# Fitting a Minibinder to an Archaeal RNA 2',3'-Cyclic Phosphodiesterase

The surface that this binder covers on archaeal RNA 2',3'-cyclic phosphodiesterase spans several strands, their neighboring loops and the beginning of a helix. It mixes aromatic rings with charged side chains and accessible backbone groups. The binder is a 64-residue minibinder with three helices, all of which reach the target.

Target sequence: MARVFSAIDIENEQILEKLEQVRNRLDLGFKPVKKEKMHITLEFFKDVNQKKIQKIEKGLENIDTEPFNLKIKGLGAFPSEDYIRVIWAGAEHPKIYGLQEKASKHGVESSNDHEFKPHITLLRVENLSGKQKKKLEKAFNEHRSQEIGKIKVEKVKLFKSELGPEGTEYTELAEKKL

Starting binder sequence: RELTEEEKDEFYDKRGQPLFNEFFDEYDPEELMNMSKEERDEFLKKFREALEKEREKFLKELDQ

Computed backbone of the complex, before any changes:
Amino acid sequence: MARVFSAIDIENEQILEKLEQVRNRLDLGFKPVKKEKMHITLEFFKDVNQKKIQKIEKGLENIDTEPFNLKIKGLGAFPSEDYIRVIWAGAEHPKIYGLQEKASKHGVESSNDHEFKPHITLLRVENLSGKQKKKLEKAFNEHRSQEIGKIKVEKVKLFKSELGPEGTEYTELAEKKL
Amino acid sequence: RELTEEEKDEFYDKRGQPLFNEFFDEYDPEELMNMSKEERDEFLKKFREALEKEREKFLKELDQ
Repeated sequence: MARVFSAIDIENEQILEKLEQVRNRLDLGFKPVKKEKMHITLEFFKDVNQKKIQKIEKGLENIDTEPFNLKIKGLGAFPSEDYIRVIWAGAEHPKIYGLQEKASKHGVESSNDHEFKPHITLLRVENLSGKQKKKLEKAFNEHRSQEIGKIKVEKVKLFKSELGPEGTEYTELAEKKL
Repeated sequence: RELTEEEKDEFYDKRGQPLFNEFFDEYDPEELMNMSKEERDEFLKKFREALEKEREKFLKELDQ
């Protein structure tokens, strides 16, 4: 049984560097996501066997979405700006919702719900003091409406996620070029 | 009654953040973000209810 997710991988180096700069301004000793691991998750599968993985891979081959440009803009926090576990950058475009829906047409039940919210995780937060929260709020305000840039969405990848000795490791299982 | 701004800061540091950690420490944040909306909303509702109970305790201690 494996943890698997489909995603838009971020490959534009200029955008990765800008995301890294934003991440670093918000990082008050949290757990930064390495720029090489930044992505937009389309669908997450908590516990799937090899037969289910093959169905997911086959489903990706049927995606007929044409490449499109995706704006990366805005910042948010999960579950809220008062109580934070994840800090993320926004990634909105009308076509990403259709892409996510098509990527999910494989017959395997996923962990995702109906409310797809495209985002790029920048930081994982384990502890946040009141002083850190106030500093973070100030940094959010400086970057909340900042447009980071645009990426061209031209591939969907399937990754296996495993916990390794140095944290989470991703292995590419499949790629669909749009 | 409403807490003063200083009381809100103290509540966050001493009560709110520890309670949040207790609720969330056993979960991968990415799994929480990607769980079903019903499960996520129920989990967050339980946290908010526990937080309000903790706020009531905090107020009683202040008003002694």

None of these binders has been made or assayed, so all structures and effects on binding are predictions. Each step makes one or two substitutions in the template, the best design so far, and a variant that scores above the template replaces it. Substitutions always refer to the binder.

## Step 1: F24Q

With F24Q in helix 1, predicted binding is far weaker. The template's F24 rests against target P79 and R85, whereas the glutamine variant cannot be placed on the target with confidence. A phenyl ring suits the nonpolar faces of proline and the arginine stem, and a flexible amide probably cannot replace that support. F24 stays.

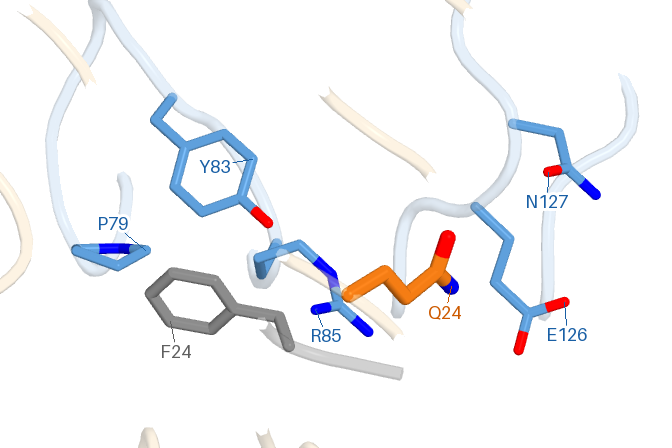
F24Q beside target P79, Y83 and R85, with the old side chain in gray, the new one in orange and target residues in blue. Only one of the repeated predictions is pictured each time, with dashes for its possible hydrogen bonds; the text follows the consensus of the predictions, so the two can differ.

## Step 2: E31D and M35Y

Together, E31D in helix 2 and M35Y in the following loop come out behind in the prediction. D31 still touches target F44 and adds a salt bridge to target R3. M35 only grazes the target, while Y35 meets its S111 and hydrogen-bonds to its K46. Elsewhere, binder D25 loses its salt bridge to target R85, and binder P29 leaves target V86. These losses may outweigh the gains, but neither substitution can be singled out. Both are dropped.

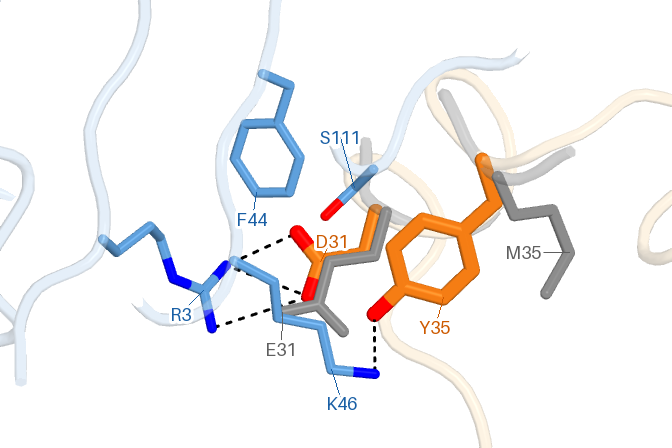
E31D and M35Y with target R3, F44, K46 and S111.

## Step 3: N34I and K37N

Pairing N34I in helix 2 with K37N in helix 3 is predicted to diminish binding. Isoleucine touches target F44 as asparagine does. N37 lies against target H114 and E115 but lacks the hydrogen bond from the K37 backbone to target D113. Binder Y12 and D25 also lose polar links to the target. The cost could come from either substitution, and the template is unchanged.

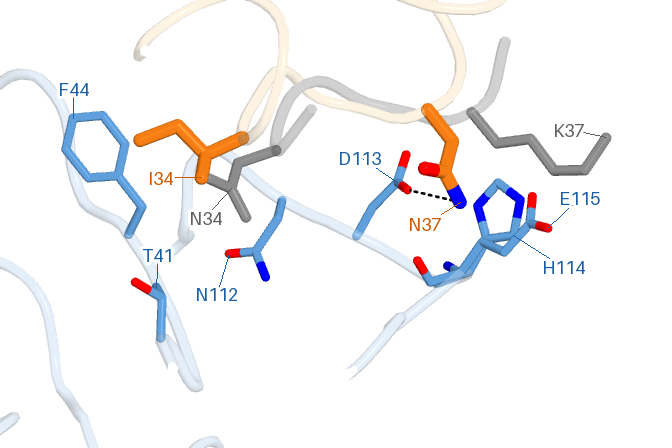
N34I and K37N near target F44, D113, H114 and E115.

## Step 4: D9I

D9I, in helix 1, leaves predicted affinity about the same. The aspartate forms a salt bridge with target K134, while isoleucine instead leans on G130 at the start of the same target helix. A small nonpolar contact seems to compensate for the lost charge pair. The template keeps D9.

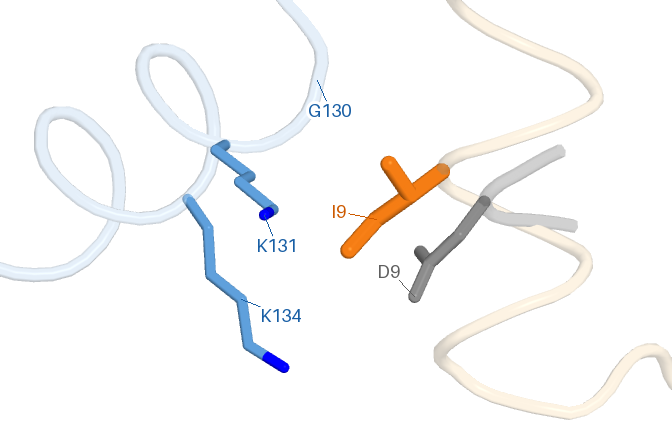
D9I beside target G130, K131 and K134.

## Step 5: N34H

The N34H variant scores about level with the template. Histidine preserves the contact with target F44 and extends to target T41. Its ring offers more surface, but the cost of stripping water from its polar nitrogens may cancel that benefit. It is not carried forward.

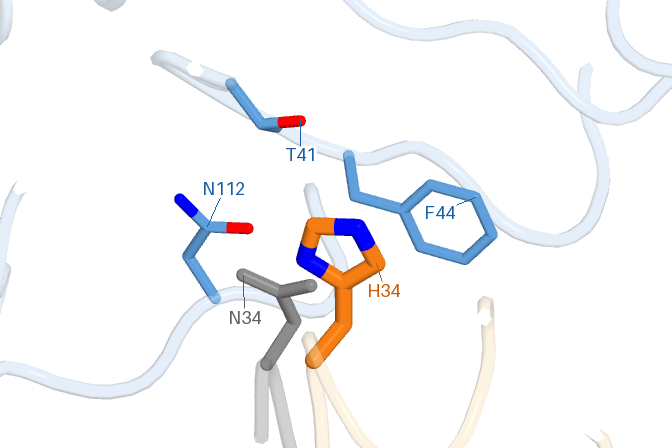
N34H with target T41, F44 and N112.

## Step 6: L51E

When helix 3 receives L51E, predicted affinity falls sharply. Leucine lies against target Y83; glutamate keeps that contact and adds a hydrogen bond to the same tyrosine. Farther away, binder N34 shifts from target F44 to N112. The likely lesson is that a hydrogen bond does not repay placing a charge where a hydrophobic side chain covers an aromatic ring. L51 remains.

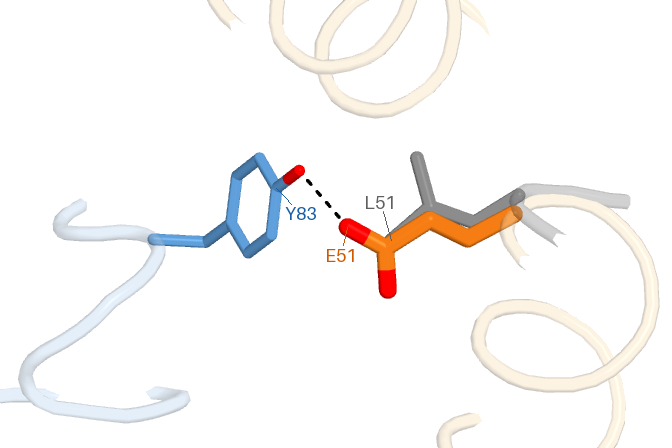
L51E next to target Y83.

## Step 7: N34F

N34F comes out ahead in the prediction. Where asparagine reaches only target F44, phenylalanine stretches along the strand to touch T41 and E43 as well. Binder Y12 meanwhile trades its hydrogen bond with target L128 for contact with D82. Given the neutral result with histidine, the strand appears to prefer a ring that is both broad and nonpolar. N34F joins the template.

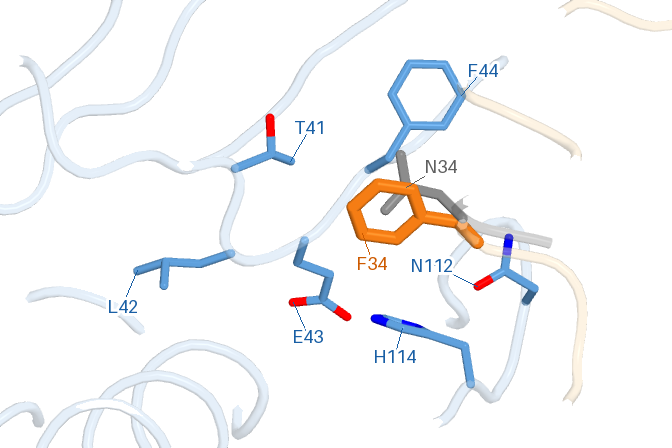
N34F alongside target T41, L42, E43 and F44.

## Step 8: M33Q

With M33Q in helix 2, the design scores below the new template. Methionine contacts target F78 and H119. Glutamine hydrogen-bonds to H119 but gives up F78, and the salt bridge from binder D25 to target R85 also disappears. The two side chains have similar reach, which suggests that methionine's nonpolar character is what suits these rings. M33 is retained.

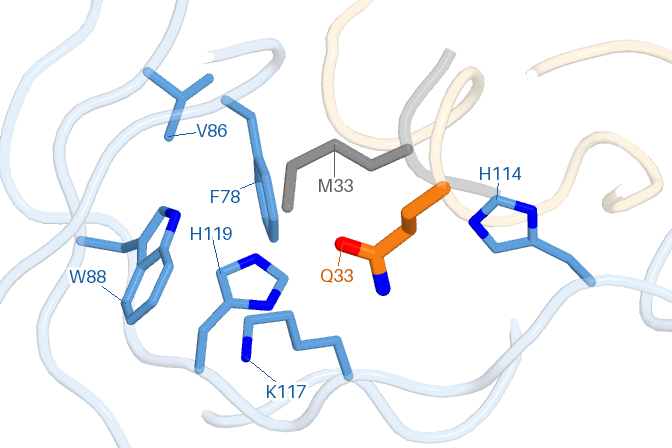
M33Q among target F78, V86, W88 and H119.

## Step 9: F34L

Predicted binding is weaker with F34L. Leucine holds on to target F44 and touches N112, but no longer covers T41 or E43. Hydrophobicity alone therefore seems insufficient here, and the length and flat face of phenylalanine probably matter too. The template keeps F34.

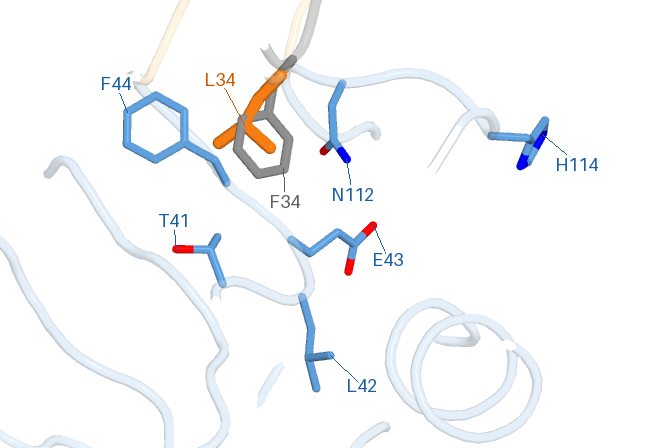
F34L with target T41, E43, F44 and N112.

## Step 10: S36P

S36P, in the loop between helices 2 and 3, is predicted to boost binding. Serine only brushes target N112 and H114, whereas proline settles against target S111, although binder L44 loses touch with target P79. Because proline restricts backbone rotation, it may hold this loop in a shape that fits the opposing target loop. S36P is carried forward with N34F.

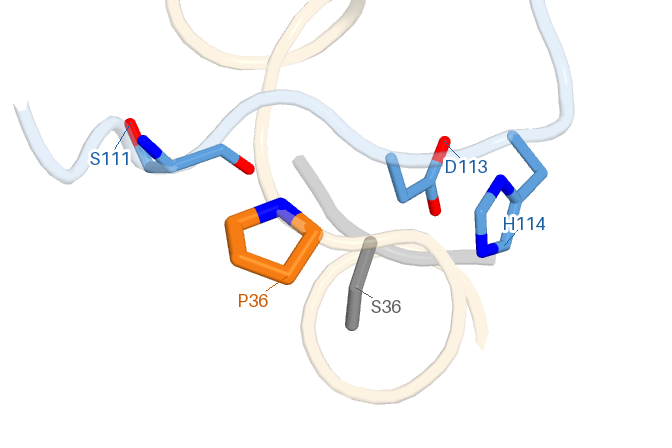
S36P beside target S111, D113 and H114.

## Step 11: D9I and R40L

When D9I is combined with R40L in helix 3, predicted affinity rises. L40 gives up arginine's salt bridge to target E115 and sits against target F78, a natural partner for leucine. I9 likewise trades a salt bridge for nonpolar contact, here with target G130 and K134. Binder E5 takes over the pairing with K134, and binder Y12 and Q17 gain hydrogen bonds to the backbone of target L128.

D9I alone is neutral on an earlier template, but R40L is not examined alone, so the gain belongs to the pair. Both enter the template.

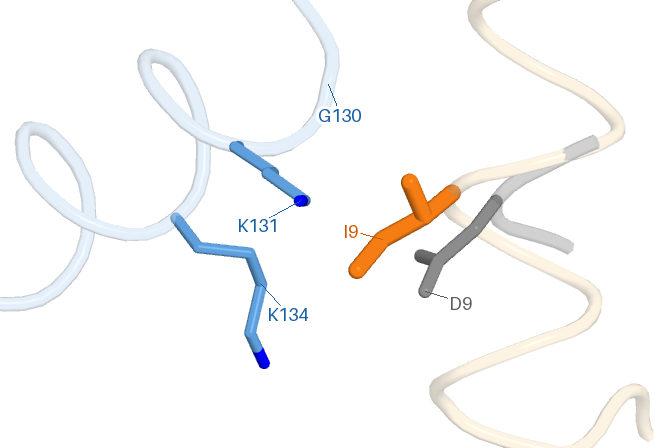
D9I with target G130, K131 and K134.

## Step 12: F20W

F20W, in helix 1, comes out far behind in the prediction. Phenylalanine nestles among target P79, Y83, I84 and R85. Tryptophan leaves P79 and reaches L128, while binder N21 and D25 both lose their polar links to target R85. The larger ring probably overfills the site and disturbs the arrangement around that arginine. F20 stays.

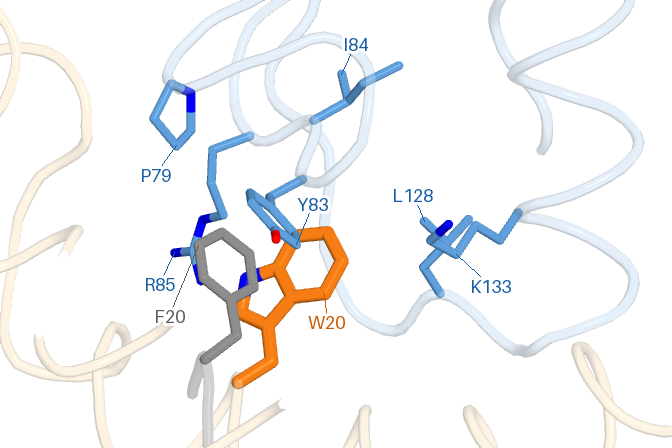
F20W among target P79, Y83, I84, R85 and L128.

## Step 13: F20V

At the same position, F20V scores below the template. Valine retains target Y83 and R85 but misses P79 and I84, and the hydrogen bonds from binder Y12 and Q17 to target L128 are lost. This side chain seems too short to fill the site and seat helix 1 fully, and it is not adopted.

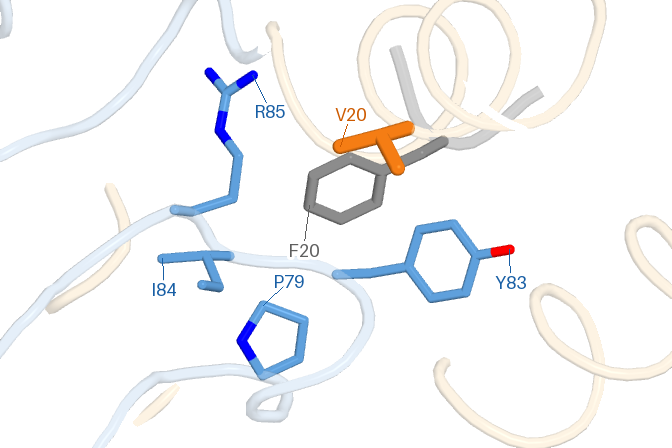
F20V with target P79, Y83, I84 and R85.

## Step 14: P36T

The loop substitution P36T is predicted to diminish binding greatly. In the current template proline touches target D113, and so does threonine. However, neighboring binder K37 loses its backbone-to-backbone hydrogen bond with D113. The starting serine also allows a K37 bond to D113, so proline is not required for it; threonine's branched side chain may instead favor a less suitable loop shape. P36 remains.

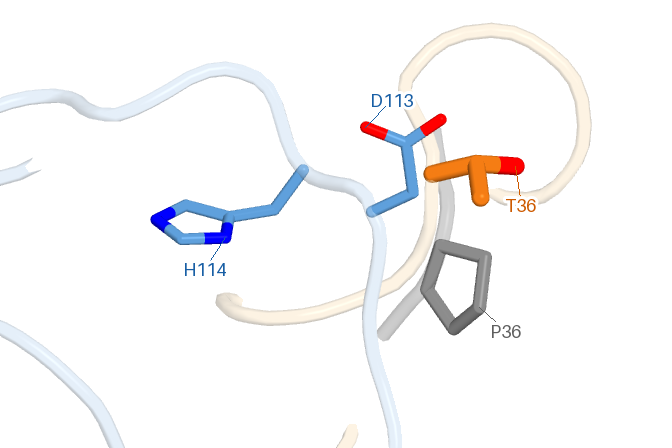
P36T beside target D113 and H114.

## Step 15: P29T

Predicted binding hardly changes with P29T in helix 2. Proline touches target F78, R85 and V86, while threonine keeps only F78. Binder E31 also loses its salt bridge to target R3, and binder E30 replaces it against target F44. The contacts do not explain why these losses cost so little. The template keeps P29.

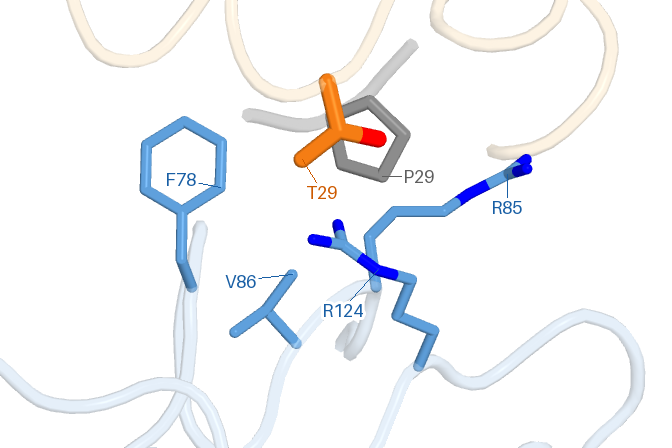
P29T with target F78, R85, V86 and R124.

## Step 16: Y12I and E31N

With Y12I in helix 1 and E31N in helix 2, predicted affinity falls steeply. In the template, Y12 lies among target Y83, S129, G130 and K133 and hydrogen-bonds to the L128 backbone. E31 pairs with target R3 and touches F44 and K46. The variant has no reliable modelled position, so its contacts cannot be read. Losing the tyrosine, the negative charge or both could be responsible, and neither substitution is kept.

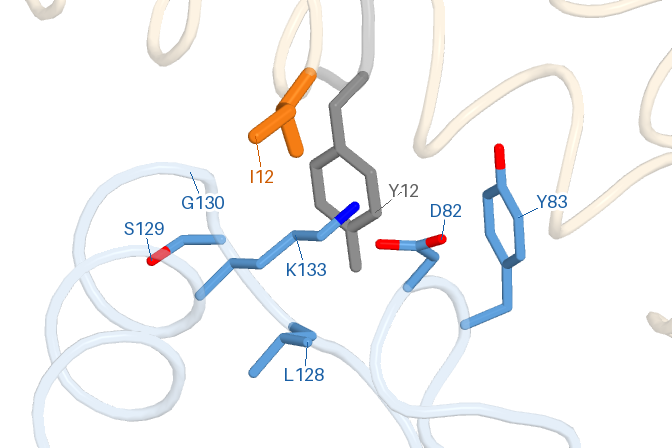
Y12I near target Y83, L128, S129, G130 and K133.

## Step 17: D13Y

D13Y, in helix 1, makes predicted binding weaker. Aspartate hydrogen-bonds to the backbone of target G130, whereas tyrosine finds no lasting partner, and binder E5, I9 and Y12 each lose an interaction nearby. A short carboxylate suits the free backbone NH groups at the start of a helix, so D13 may anchor this end of the interface. It stays in the template.

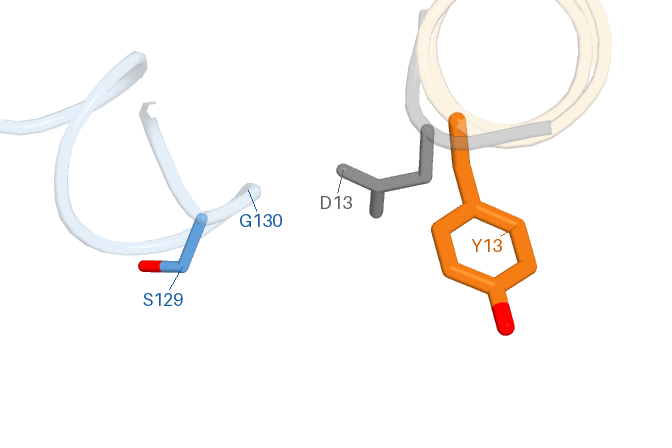
D13Y beside target S129 and G130.

## Step 18: F20A

F20A comes out behind in the prediction. Of the target residues surrounding phenylalanine, alanine reaches only Y83, and a new contact between binder F24 and target R85 apparently does not compensate. As with valine, leaving the site underfilled seems costly, though less so than crowding it with tryptophan. F20 is retained.

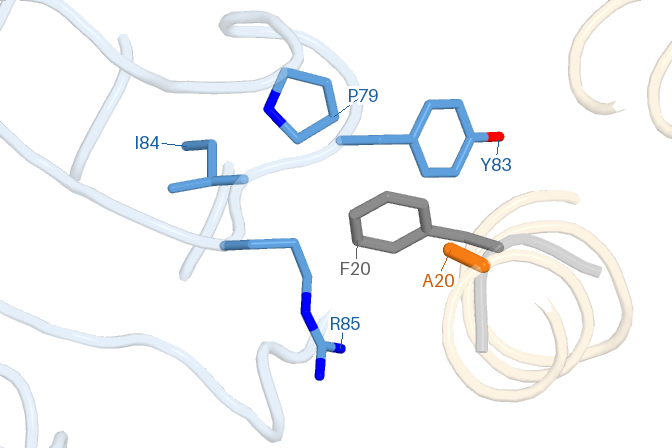
F20A with target P79, Y83, I84 and R85.

## The resulting design

The best design overall carries D9I, N34F, S36P and R40L. It scores far above the starting binder, and its interface is modelled with confidence.

Final binder sequence: RELTEEEKIEFYDKRGQPLFNEFFDEYDPEELMFMPKEELDEFLKKFREALEKEREKFLKELDQ

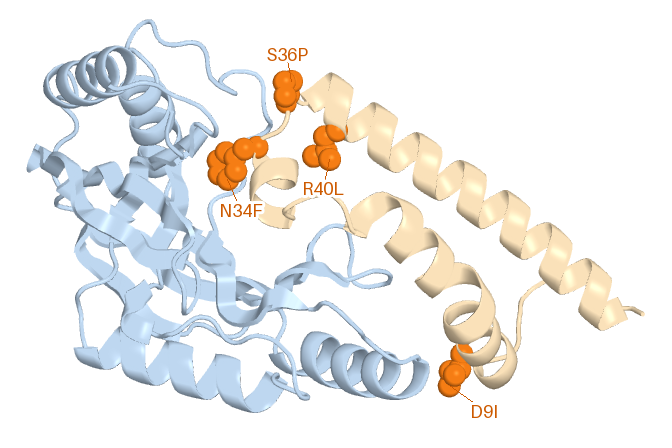
The whole final complex, with the target in pale blue, the binder in pale orange and side chains that differ from the start as orange spheres.

## What this target wants from a binder

The predictions favor nonpolar cover for the target patch formed by F78, P79, Y83, I84 and the stem of R85. Binder F20, F24, M33 and L51 supply it. Phenylalanine fits position 20 better than the larger or smaller residues tried, and glutamine at 24 or 33 and glutamate at 51 are disfavored, even where they add a hydrogen bond. L40, also against target F78, is favored in combination with I9.

Along the target strand from T41 to F44, the predictions favor a broad, nonpolar ring at binder position 34. In the adjoining binder loop, they prefer proline at 36 over serine, and strongly over threonine.

Around these contacts, the favored design keeps well-placed polar groups. Binder Y12, D13 and Q17 bond to the target backbone at L128 and G130, binder N21 and D25 engage target R85, and binder E30 and E31 pair with target R124 and R3. Of these, only D13 is varied alone, and its short acidic side chain is preferred to tyrosine. The predictions generally disfavor substitutions that gain a local contact while disrupting the links to target R85 or the target backbone.